# A minibinder on the sheet of Enhancer of rudimentary homolog

The starting design is a 67-residue minibinder that lays its strands and a loop against the β-strands of its target, Enhancer of rudimentary homolog from Neocellia. The complexes described here are computed models, and every effect on binding is judged from them rather than measured.

Target sequence: MSHTILLLQPCADPNSRTYCDYETVSEAIEGVCRIYEEELRRHNPTLPTITYDVSQLFDYIDQFTDFCCLVHQPSTNTYAPQTKIWVKEKVYQLLKRAAGISSEQDLYRREECMPTTRGAGDRARNQSTDRKGQGGQRRTM

Starting binder sequence: MTLRIKLDKKGKGLWVYYDEETKEWILEAYDEDGNKHEYTPSEEDYRYTFERDKEDGALIAIIEELQ

At one side of the site, binder L59 rests against target H3, I5, Y19 and D21, while binder R52 forms a salt bridge with D21. In the binder's loop, L7 touches target Y19 and K9 makes a backbone hydrogen bond to target T18. Binder W15 lies against target L7, L8 and R17 and hydrogen bonds to D66.

Binder V16 and F50 share target L70, and binder W25 covers target C68 and P81 through T83. Binder R47, Y48 and T49, in the fifth strand, run alongside target N77 through Y79. Each variant is built on the best design so far, the incumbent.

## The patch around target I5 and Y19

The first variant changes L to W at position 59, in the binder's sixth strand, and predicted binding is much weaker. Leucine fits among target H3, I5, Y19 and D21, with its backbone hydrogen bonded to Y19. With tryptophan the binder has no reliable placement, so there are no new contacts to interpret. The indole may simply be too large.

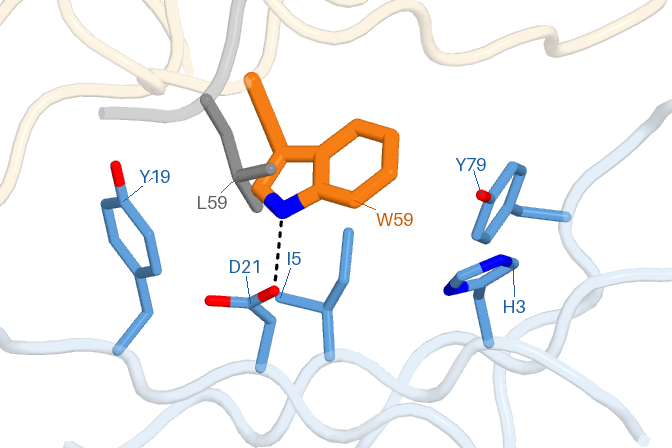
L to W at position 59, with the old side chain in gray, the new one in orange, and target H3, I5, Y19, D21 and Y79 in blue. In every panel, a dashed line is a polar contact in that particular model; the text follows the consensus of the predictions, so the two can differ.

With L to R at position 59, predicted binding is also far weaker. Arginine could in principle pair with target D21, but the complex settles into no trustworthy arrangement. A charge is probably a poor substitute for leucine's hydrocarbon against target I5 and Y19, and D21 already has a partner in binder R52.

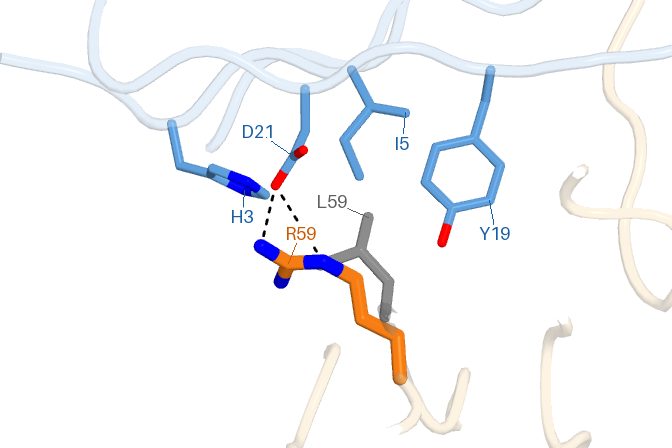
L to R at position 59, beside target H3, I5, Y19 and D21.

## The binder's second and third strands

Changing Y to I at position 30, in the third strand, gives stronger predicted binding. Neither residue keeps a steady contact with the target, although binder V16 now reaches target C68. Isoleucine suits β-strands and may adjust how the sheet sits, but the contacts offer no direct explanation. This variant becomes the incumbent.

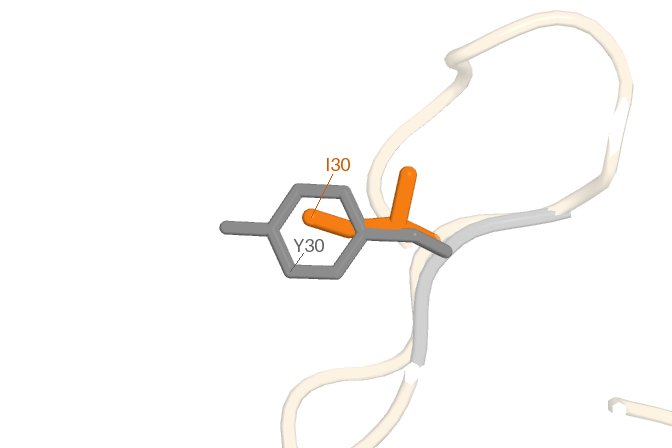
Y to I at position 30, with no target residue near enough to draw.

In the second strand, W to D at position 15 makes predicted binding much weaker. The incumbent's tryptophan spreads over target L7, L8, R17 and D66 and hydrogen bonds to D66. Aspartate gives up that surface and puts a negative charge beside D66, and both changes probably hurt. New backbone hydrogen bonds from binder L14 to target R17 and binder Y48 to target Y79 do not compensate.

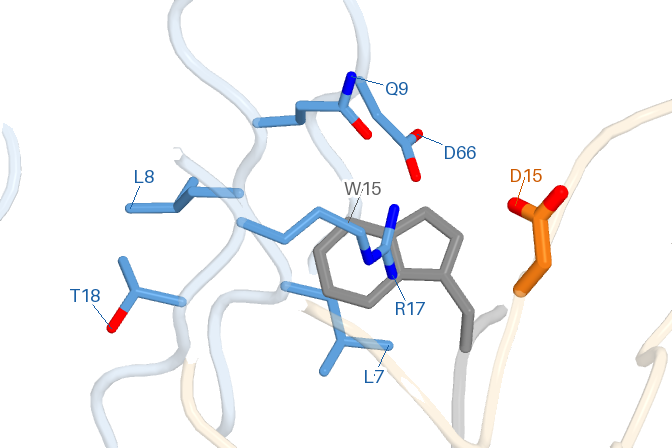
W to D at position 15, among target L7, L8, Q9, R17, T18 and D66.

## The binder's fifth and sixth strands

The substitution L to K at position 59 leaves predicted binding far weaker. Leucine's packing against target I5, Y19 and D21 gives way to a complex too uncertain to read. As with arginine, a possible salt bridge to D21 seems no replacement for a fitted nonpolar side chain.

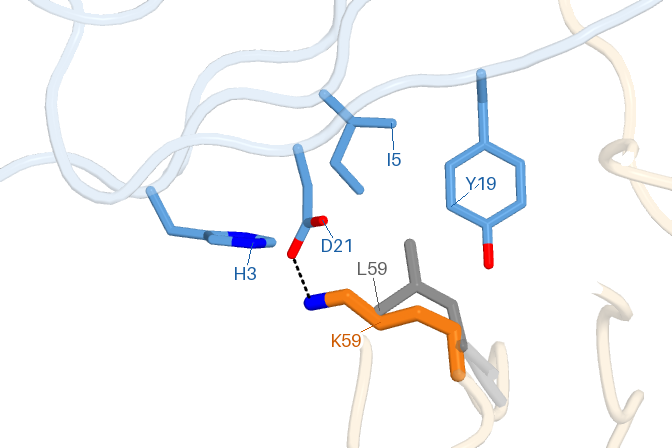
L to K at position 59, with target H3, I5, Y19 and D21.

For T to S at position 49, in the fifth strand, predicted binding is weaker. Threonine leans on target N77, whereas serine only grazes N77 and Y79, and binder V16 loses target C68. Both side chains carry a hydroxyl, so the difference likely lies in threonine's methyl group, which adds packing surface and favors an extended backbone.

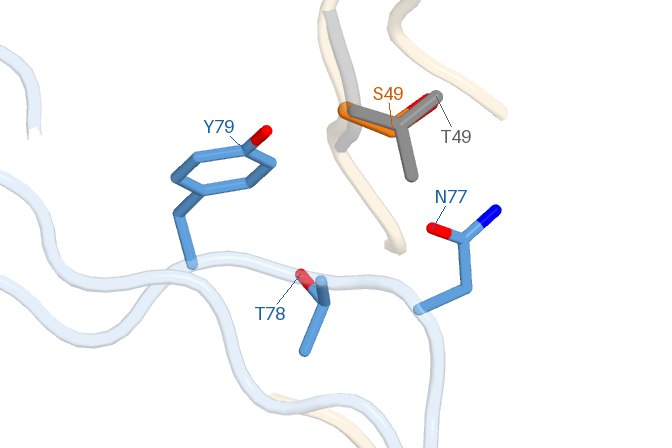
T to S at position 49, alongside target N77, T78 and Y79.

Next door, Y to I at position 48 weakens predicted binding. Tyrosine holds the target strand in three ways: its backbone hydrogen bonds to T78, its ring lies against Y79, and its hydroxyl bonds to the Y79 backbone. Isoleucine hardly reaches either residue, and the hydrogen bond from binder R47 to the backbone of target T76 also goes. Hydrophobicity alone apparently cannot replace tyrosine's length and polar tip.

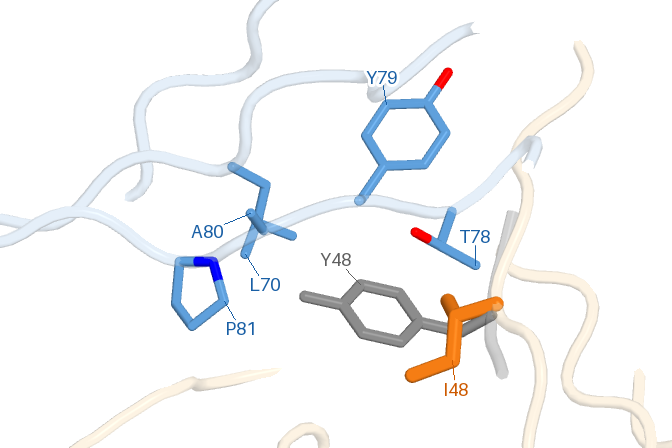
Y to I at position 48, near target L70, T78, Y79, A80 and P81.

Changing R to A at position 47 produces much weaker predicted binding. Arginine lies along target T78 and hydrogen bonds to the T76 backbone, while alanine makes no lasting contact. The losses spread: binder Y48 drops its bond to target T78, binder T49 leaves target N77, and binder V16 leaves target C68. This suggests that arginine helps seat the whole stretch of strand.

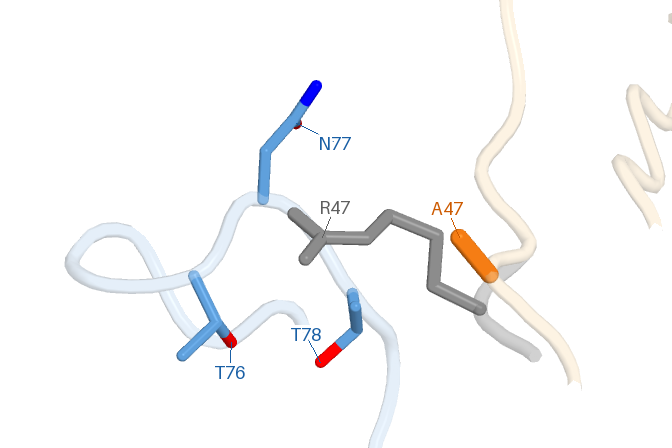
R to A at position 47, next to target T76, N77 and T78.

With L to T at position 59, predicted binding is much weaker. Threonine keeps the backbone bond and packing with target Y19, and even hydrogen bonds to D21, but it no longer reaches I5. Elsewhere, binder T49 picks up target Y79 and binder Y48 loses its bond to target T78. Nonpolar reach toward I5 appears to be worth more than the added polar contact.

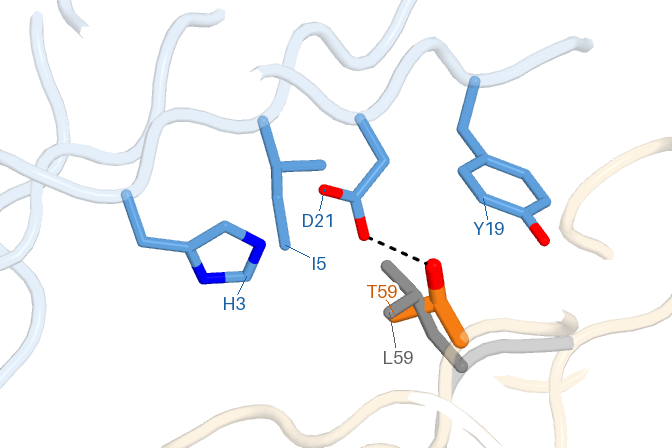
L to T at position 59, shown with target H3, I5, Y19 and D21.

Back in the fifth strand, F to L at position 50 weakens predicted binding sharply. Phenylalanine spans target I5, L70 and Y79, while leucine keeps I5 and Y79 but misses L70. Other contacts shift too: binder E28 gains a salt bridge with target R17, while binder V16 loses target C68 and binder R47 loses its bond to target T76. The ring probably fills a hydrophobic space that leucine cannot, leaving the smaller variant seated differently.

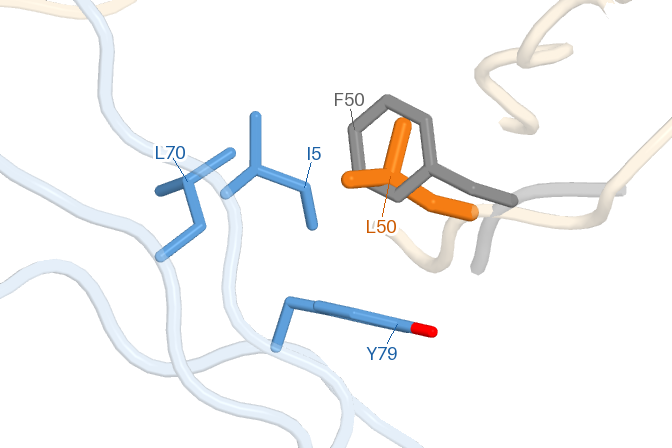
F to L at position 50, facing target I5, L70 and Y79.

## The loop beside target R17 to Y19

The substitution G to I at position 11 strengthens predicted binding. Glycine in this binder loop only brushes target Y19. Isoleucine packs against target R17, T18 and Y19, and its main chain hydrogen bonds with that of R17.

Relative to the incumbent, binder K9 also gains a backbone bond to target T18 and binder W15 extends to target Q9, although binder V16 lets go of target C68. A branched side chain plausibly both adds surface and steadies the loop for backbone pairing. The variant is carried forward, so the incumbent now has I11 and I30.

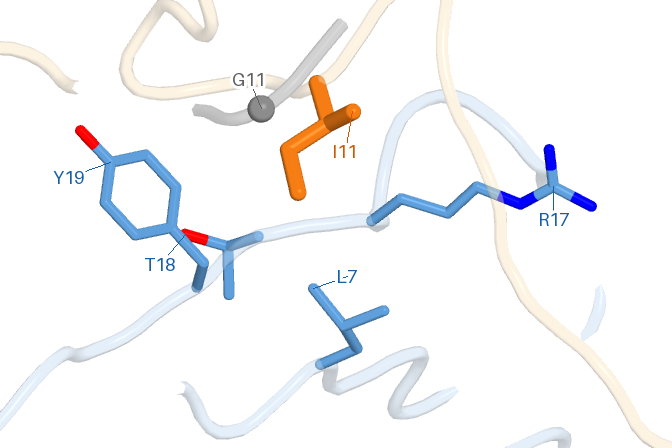
G to I at position 11, beside target L7, R17, T18 and Y19.

## Aromatic contacts on the target sheet

On this incumbent, F to L at position 50 again gives far weaker predicted binding. Phenylalanine still bridges target I5, L70 and Y79, but this time the leucine variant cannot be placed with confidence. The added loop contacts do not appear to make the ring dispensable.

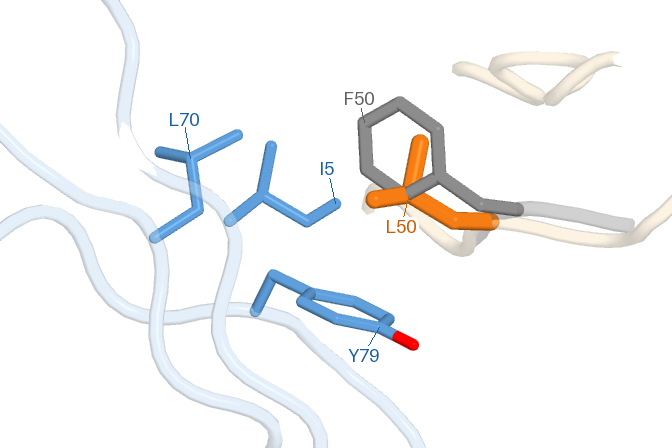
F to L at position 50, with target I5, L70 and Y79 drawn.

After W to Y at position 15, predicted binding is much weaker. Tryptophan contacts target L7, L8, Q9, R17 and D66, whereas tyrosine keeps only R17 and makes no hydrogen bond to D66. Binder I11 also loses its backbone pairing with R17, and new contacts from binder L14, V16 and Y48 do not make up the difference. Together with the aspartate variant, this points to a need for the indole itself, a broad ring system with a well-placed donor.

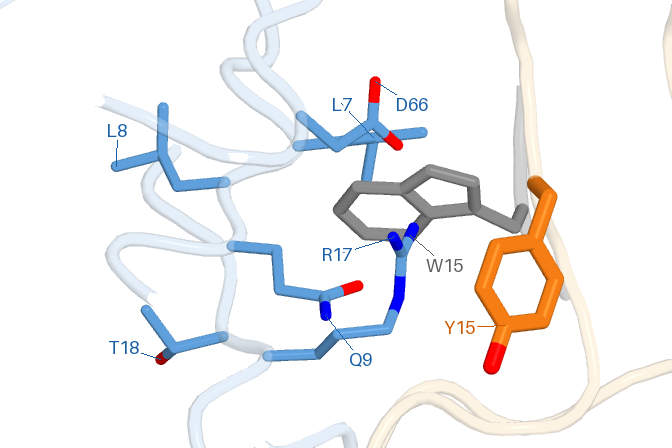
W to Y at position 15, among target L7, L8, Q9, R17, T18 and D66.

## The Y19 patch and a loop outside the contact surface

Changing L to M at position 59 yields weaker predicted binding. Methionine preserves the backbone bond to target Y19 and the packing against H3, Y19 and D21, but loses target I5. The penalty is smaller than for the earlier substitutions here, as might be expected for a nonpolar residue of similar size. Leucine's branched end seems to fit I5 better.

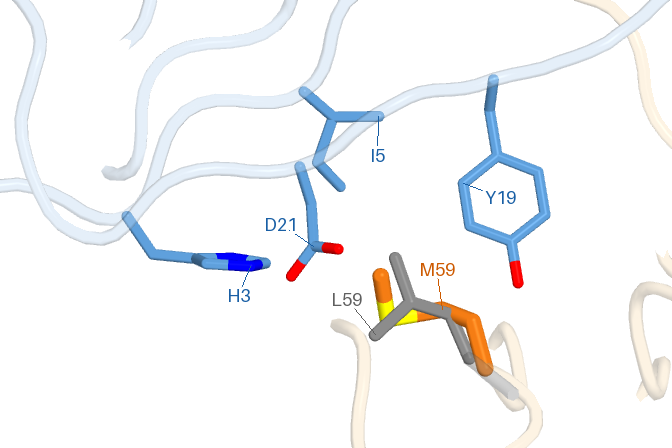
L to M at position 59, against target H3, I5, Y19 and D21.

In a binder loop, E to D at position 44 makes predicted binding stronger. The substitution keeps the negative charge and shortens the side chain by one methylene. Neither residue touches the target consistently, so the contacts leave the gain unexplained. Binder D44 joins I11 and I30 in the incumbent.

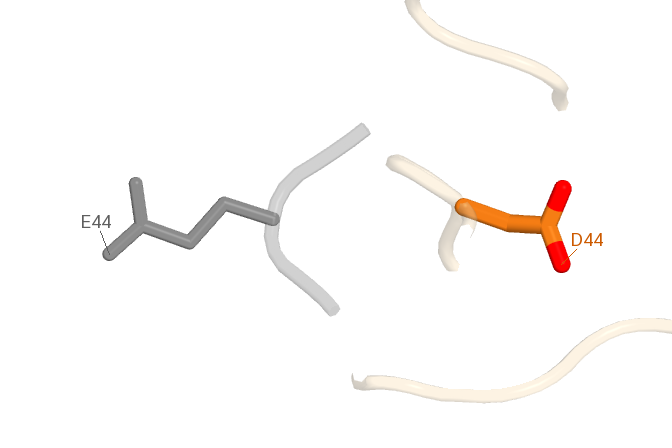
E to D at position 44, with the old binder laid onto the new pose and no target residue close enough to show.

With L to H at position 59, predicted binding is far weaker. Leucine contacts target H3, I5, Y19 and D21, while the histidine variant has no dependable bound arrangement. A flat, polar ring presumably matches this patch poorly in both shape and chemistry, and the incumbent keeps its leucine.

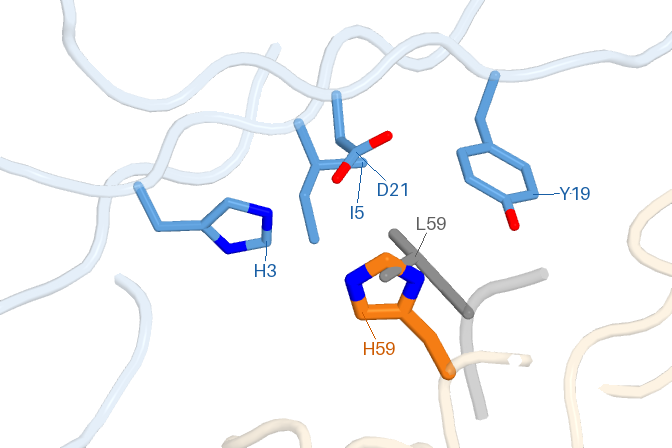
L to H at position 59, near target H3, I5, Y19 and D21.

## The interface as a whole

The best design combines Y to I at position 30, G to I at position 11 and E to D at position 44. Its predicted binding is much stronger than that of the starting design, and its interface is modelled with confidence.

Final binder sequence: MTLRIKLDKKIKGLWVYYDEETKEWILEAIDEDGNKHEYTPSEDDYRYTFERDKEDGALIAIIEELQ

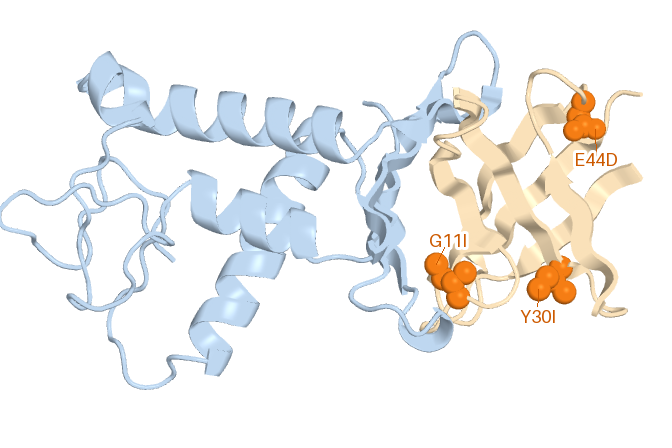
The final complex, with the target in pale blue, the binder in pale orange and the side chains that differ from the start as orange spheres.

The predictions favor a binder that covers the target's sheet with closely fitted hydrophobic side chains. That means tryptophan at position 15, spanning target L7 and R17 while bonding to D66; phenylalanine at 50, bridging target I5, L70 and Y79; and leucine at 59, reaching both I5 and Y19. Binder L7, K9, V16, W25 and R52 also make contacts, but their preferences are untested.

Around these anchors, the models favor packing combined with hydrogen bonds to the target's backbone, as supplied by isoleucine at 11 against target R17 and tyrosine at 48 against target Y79. Threonine is preferred to serine at 49, and arginine to alanine at 47, although binder R47 is not among the steady contacts of the final complex. Isoleucine at 30 and aspartate at 44 are favored without any steady target contact.

The predictions argue against shrinking the aromatic anchors, trimming side chains along the fifth strand, or placing an acid at position 15 beside target D66. They also disfavor bulky, charged or polar residues at position 59, where even methionine falls short of leucine.